# Reading a nanobody interface, swap by swap

The target is a 4'-phosphopantetheinyl transferase family protein from Capnocytophaga granulosa, possibly just one domain of it.

Target sequence: GIDIERCTPRILRLAPRFTPWQAPPDMDELTQIQAYTQLWTIKEALYKIANQPSVRFYEDLQIPHFQALAPHQQALIIHPEGDKVYEVQSFFWEGYIWSMTSEK

Starting nanobody, numbered sequentially: EVQLVESGGGVVQPGGSLRLSCAASGSTVGVLLDAWYRQAPGKQRELVALILSDDRALSADSVKGRFTISRVNAKDTVYLQMNSLRPEDTALYYCYMVRLGSGKFVEYWGQGTLVTVSS

Every structure and binding outcome here is computed rather than measured.

## CDR3 and CDR2

Problem: The binder's Leu100 rests against the target's Ser102, while its Glu107 has no steady partner. What happens with methionine in place of Leu100 and threonine in place of Glu107?

Solution: The prediction is essentially unchanged, so the starting design remains the current lead. Methionine makes the same contact, and threonine makes none.

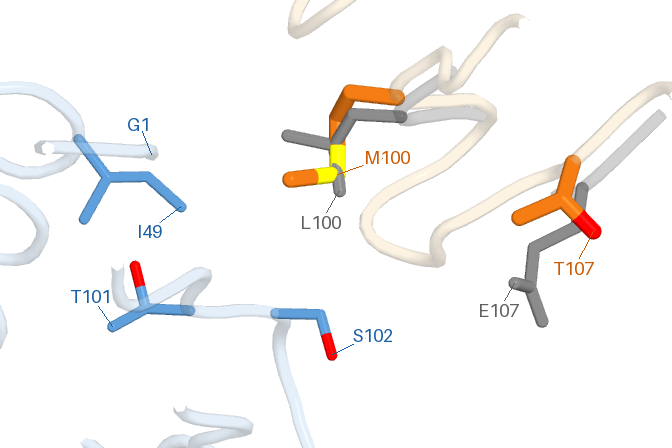
Methionine at 100 and threonine at 107 with the target's Gly1, Thr101 and Ser102; old side chains are gray, new ones orange and target residues blue. In every panel, a dashed line is a polar contact in that particular model; only those that persist from model to model count as bonds in the text.

Problem: Leu58 touches the target's Ile4, Trp93 and Tyr96. What about valine in place of Leu58, with methionine again in place of Leu100?

Solution: This predicted gain becomes the current lead. Valine keeps both aromatic contacts but leaves Ile4. The binder's Leu50 loses Trp93, while its Leu52 reaches the target's Asp3 and its Asp54 forms a salt bridge with the target's Lys48. A shorter side chain may let CDR2 settle differently, though valine is never tested alone.

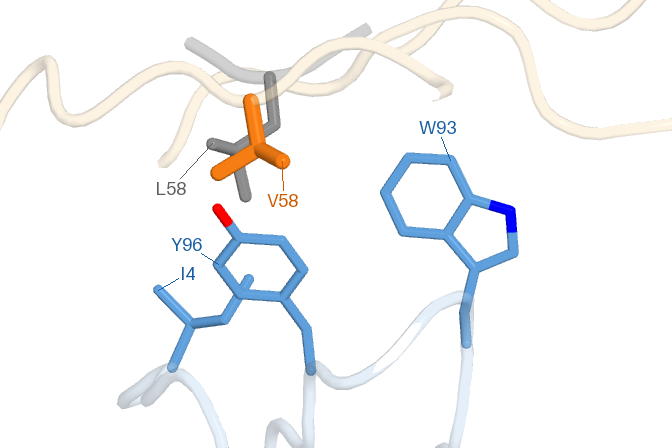
Valine at 58 with the target's Ile4, Trp93 and Tyr96.

Problem: Leu52 now lies along the target's Ile2, Asp3 and Ile4. How does isoleucine in place of Leu52 fare?

Solution: It brings a predicted gain and is carried forward. The partners stay the same, and the binder's Val58 reaches Ile4, although its Asp54 nears the like-charged Asp3. Isoleucine branches closer to the backbone, which may fit this strand better.

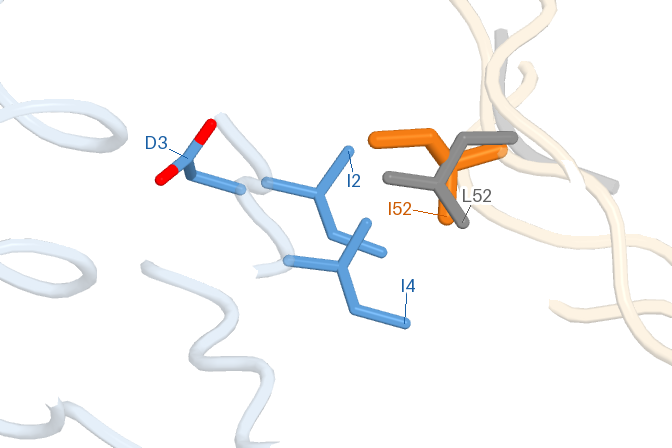
Isoleucine at 52 with the target's Ile2, Asp3 and Ile4.

Problem: Phe105 covers the target's Gln89, Met100, Thr101 and Ser102. What does methionine in place of Phe105 do?

Solution: The prediction holds level, and the current lead stays. Only the Thr101 contact goes, suggesting that a ring is optional here.

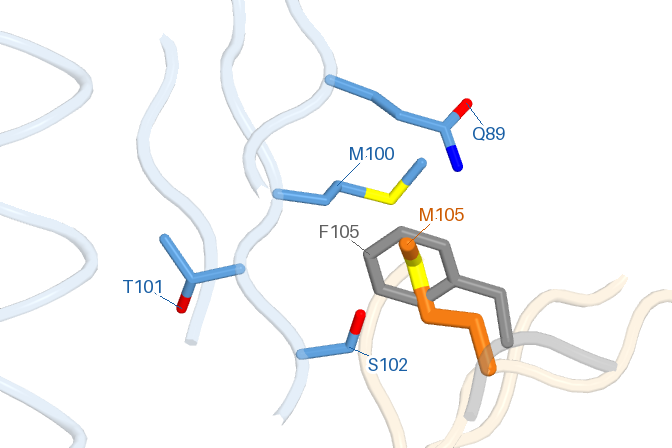
Methionine at 105 with the target's Gln89, Met100, Thr101 and Ser102.

## Position 59 and the wider binding face

Problem: Ser59 only grazes the target's Trp93 and Glu94. What comes of tyrosine in place of Ser59?

Solution: A predicted loss rules it out. Tyrosine adds no real contact, while the binder's Ile52 loses the target's Asp3 and its Arg56 stops packing against Ile4. The extra bulk may disturb CDR2.

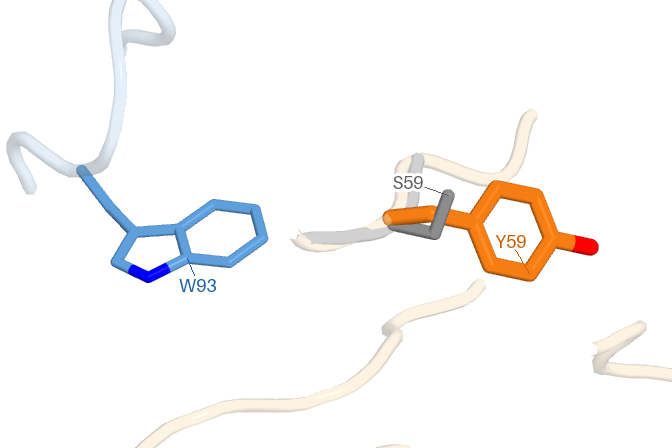
Tyrosine at 59 with the target's Trp93.

Problem: At those same two sites, what about arginine in place of Ser59 plus methionine in place of Phe105?

Solution: The pair is dropped after a predicted loss. Arginine forms no salt bridge with the target's Glu94, and the same two CDR2 contacts disappear. Since methionine alone was neutral, the large residue at 59 is the likely cause.

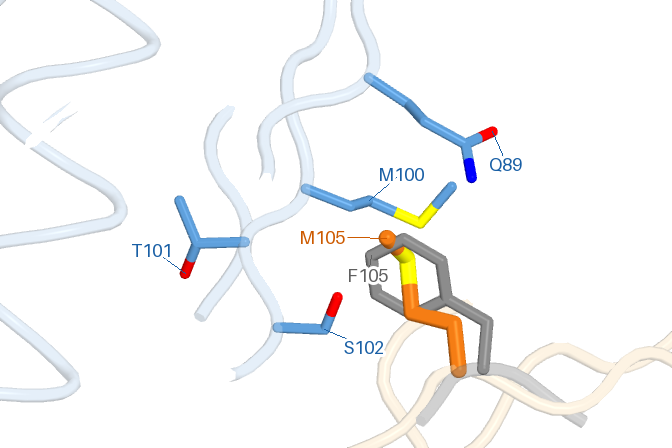
Methionine at 105 with the target's Gln89, Met100, Thr101 and Ser102.

Problem: Leu33 touches the target's Ile2 and Trp98, and Leu50 its Ile4 and Trp98. Arg56 forms salt bridges with the target's Asp3 and Glu5 and hydrogen-bonds to its Ile4 backbone. What follows from isoleucine in place of Leu33, valine in place of Leu50, serine in place of Arg56 and threonine in place of Ser59?

Solution: The predicted loss is large, and the variant is discarded. No reliable binding pose emerges. Serine cannot supply arginine's charge, but the four swaps cannot be separated.

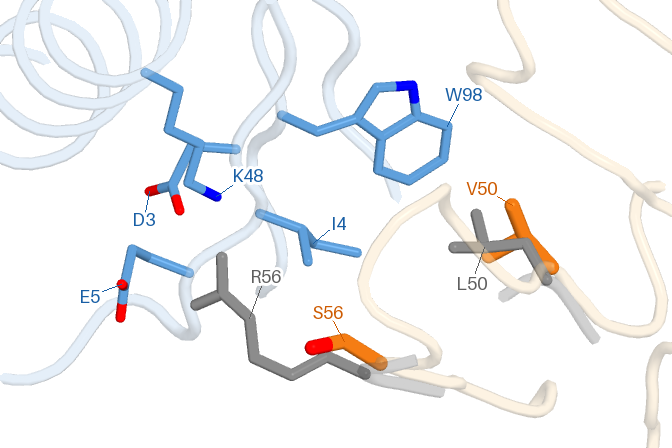
Serine at 56 and valine at 50 with the target's Asp3, Ile4, Glu5 and Trp98.

Problem: Leu32 touches the target's Gly1 and Ile2, and Gly103 pairs backbones with the target's Glu103. What about aspartate in place of Leu32, isoleucine in place of Leu50, valine in place of Ser59 and histidine in place of Gly103?

Solution: A large predicted loss leaves the current lead standing. Aspartate loses Gly1, isoleucine trades the target's Ile4 for Trp93, and the backbone bond survives. Placing a charge against hydrophobic Ile2 is one plausible cost.

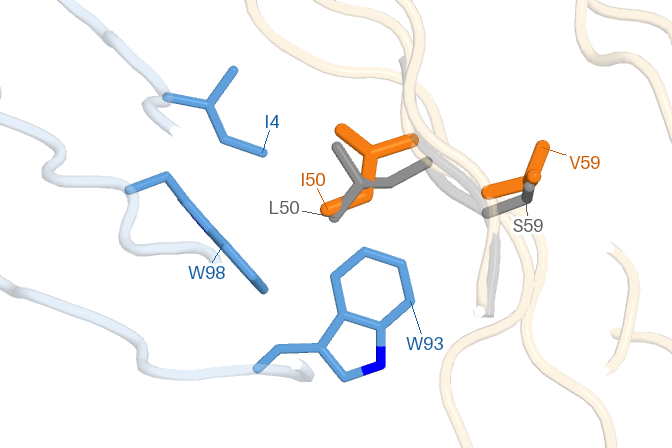
Isoleucine at 50 and valine at 59 with the target's Ile4, Trp93 and Trp98.

## CDR1 and its neighbouring loops

Problem: Val29, Val31 and Glu107 have no steady target contacts, unlike Phe105. What happens with serine in place of Val29, isoleucine in place of Val31, leucine in place of Phe105 and threonine in place of Glu107?

Solution: All four join the current lead with a predicted gain. Leucine touches only the target's Met100 and Ser102, and the others still have no partners. The contacts do not explain the improvement.

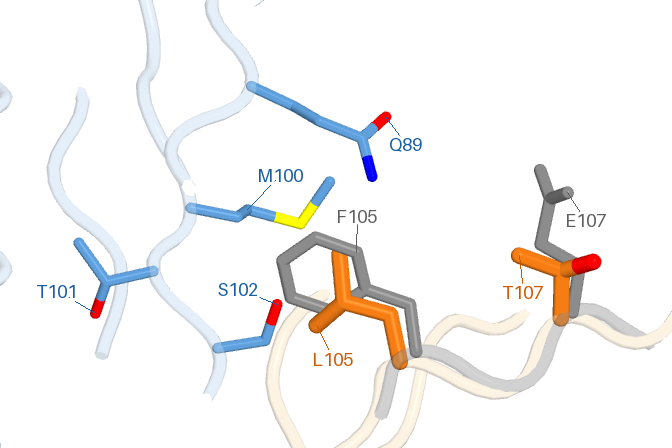
Leucine at 105 and threonine at 107 with the target's Gln89, Met100, Thr101 and Ser102.

Problem: Ser53 brushes the target's Ile2, which Leu32 also contacts. What about phenylalanine in place of Leu32, glycine in place of Ser53, threonine in place of Arg56 and phenylalanine in place of Leu105?

Solution: The variant is set aside with a large predicted loss. Both rings make contact, but position 56 loses its salt bridges and hydrogen bond, and the binder's Asp54 parts from the target's Lys48. Losing this polar network probably contributes.

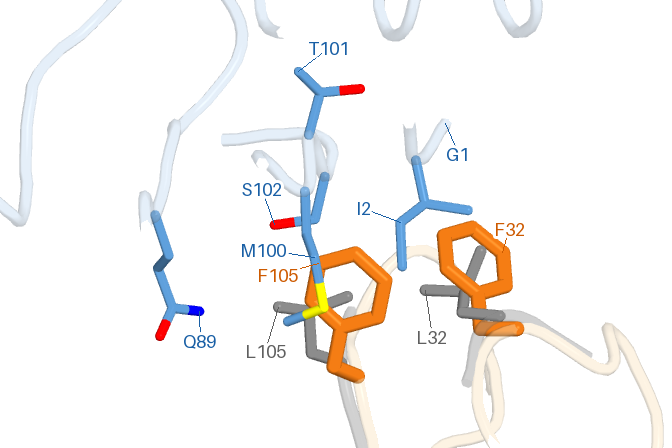
Phenylalanines at 105 and 32 with the target's Gly1, Ile2, Met100, Thr101 and Ser102.

Problem: Leu33 spans the target's Ile2 and Trp98. How does threonine in place of Leu33 compare?

Solution: It gives a predicted loss, so leucine stays. Threonine misses Trp98, and the binder's Leu50 loses the target's Ile4. This patch seems to need a longer nonpolar side chain.

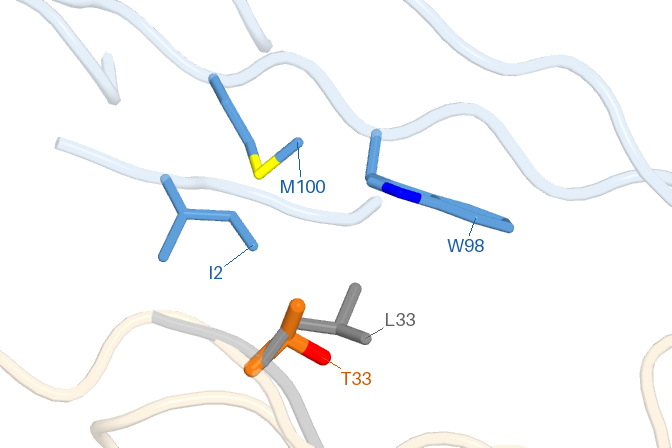
Threonine at 33 with the target's Ile2, Trp98 and Met100.

Problem: Leu50 sits against the target's Ile4 and Trp98. What does proline in place of Leu50 do?

Solution: Another predicted loss keeps the current lead intact. Proline touches only the target's Trp93, and the binder's Val58 loses Ile4. Proline's compact ring probably underfills the space and may strain the backbone.

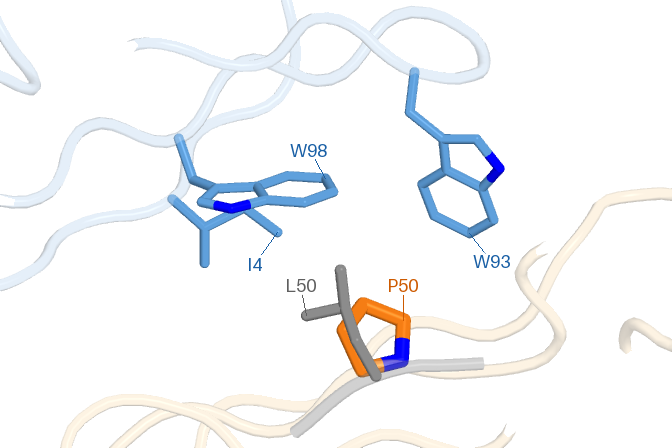
Proline at 50 with the target's Ile4, Trp93 and Trp98.

Problem: Val98 touches the target's Met100, and Leu32 its Gly1 and Ile2. What about serine in place of Leu32 and phenylalanine in place of Val98?

Solution: A large predicted loss eliminates the pair, and the pose becomes uncertain. Lost hydrophobic cover at 32, crowding at 98, or both could be responsible.

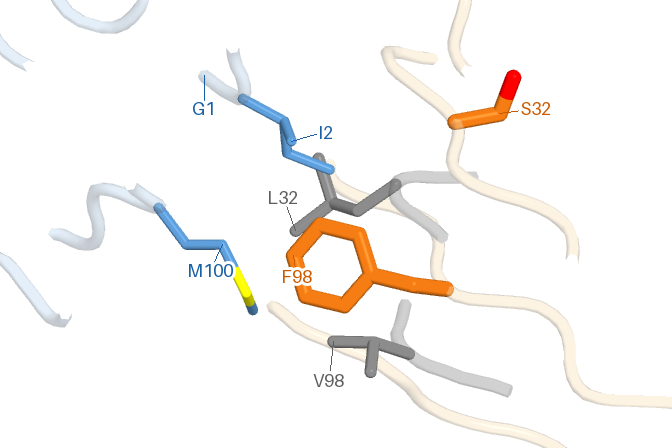
Serine at 32 and phenylalanine at 98 with the target's Gly1, Ile2 and Met100.

Problem: Ile52 now touches the target's Ile2 and Ile4. What comes of lysine in place of Ile52, tyrosine in place of Leu33, threonine in place of Arg56 and leucine in place of Val98?

Solution: This too is rejected as a large predicted loss, with no trustworthy pose. It puts charge on a hydrophobic patch and removes arginine, but no single swap can be blamed.

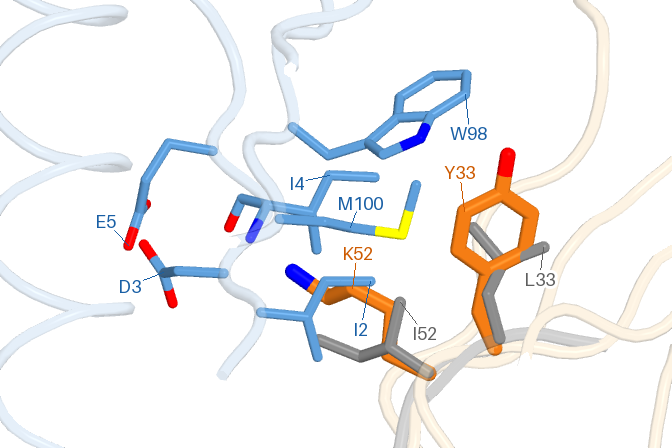
Lysine at 52 and tyrosine at 33, overlaid on the earlier pose, with the target's Ile2, Ile4 and Trp98.

Problem: Leu33, Leu50 and Ile52 together cover the target's Ile2, Ile4 and Trp98. What about glycine in place of Leu33, phenylalanine in place of Leu50, proline in place of Ile52 and alanine in place of Ser59?

Solution: The predicted loss is again large, and nothing is kept. The model finds no convincing pose, perhaps because three neighbouring packing residues change shape at once.

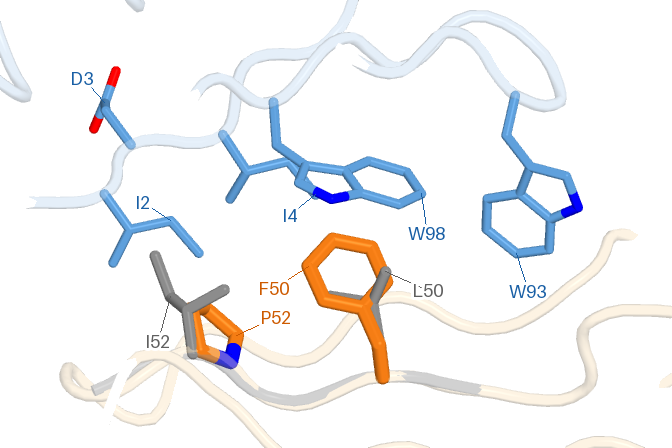
Phenylalanine at 50 and proline at 52, overlaid on the earlier pose, with the target's Ile2, Ile4 and Trp98.

## The CDR3 tip

Problem: The binder's Met100 touches the target's Ser102, its Ser53 skims the target's Ile2, and its Gly101 and Ser102 have no steady partners. What about aspartate in place of Ser53, glutamine in place of Met100, alanine in place of Gly101 and arginine in place of Ser102?

Solution: The prediction comes out about even, so the current lead stays. Aspartate touches Ile2 and forms a salt bridge with the target's Lys48, while glutamine hydrogen-bonds to the target's backbone at Gly1 and Thr101. These bonds may only repay the cost of displacing water.

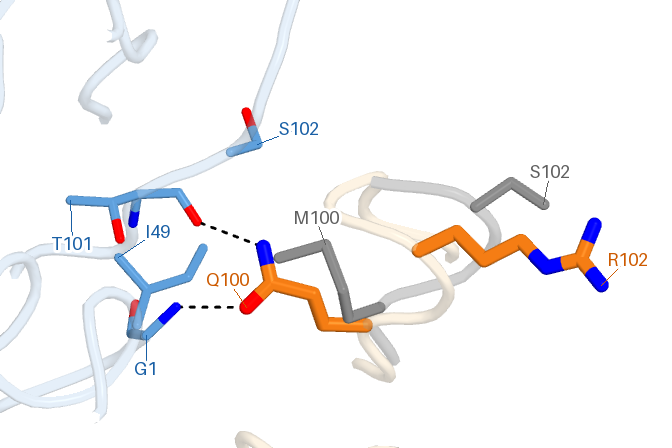
Glutamine at 100 and arginine at 102 with the target's Gly1, Thr101 and Ser102.

## What this target wants

The best design carries Ser29, Ile31, Ile52, Val58, Met100, Leu105 and Thr107. It shows a large predicted gain over the start, with a confidently modelled interface.

Final sequence: EVQLVESGGGVVQPGGSLRLSCAASGSTSGILLDAWYRQAPGKQRELVALIISDDRAVSADSVKGRFTISRVNAKDTVYLQMNSLRPEDTALYYCYMVRMGSGKLVTYWGQGTLVTVSS

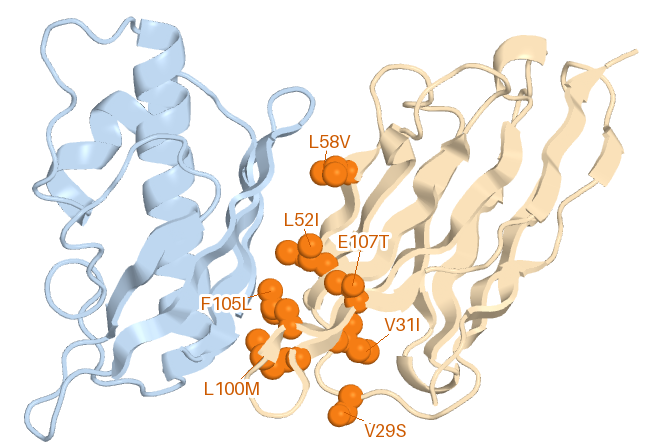
The final complex, with the target pale blue, the binder pale orange and side chains that differ from the start as orange spheres.

The predictions favor medium-sized aliphatic side chains over the target's Ile2, Ile4, Trp93, Tyr96 and Trp98: binder leucines at 32, 33, 47 and 50, isoleucine at 52 and valine at 58. They also favor keeping the binder's Arg56 against the target's Asp3 and Glu5, and its Asp54 against Lys48, although neither is tested alone.

In CDR3, the favored design sets Val98 and Leu105 against the target's Met100 and keeps the backbone bond at 103. Binder positions 100 and 105 appear to tolerate several side chains.

The predictions discourage bulk at 59, threonine at 33 and proline at 50. Every variant that replaces Leu32, Arg56 or Val98 shows a large predicted loss, though always alongside other swaps.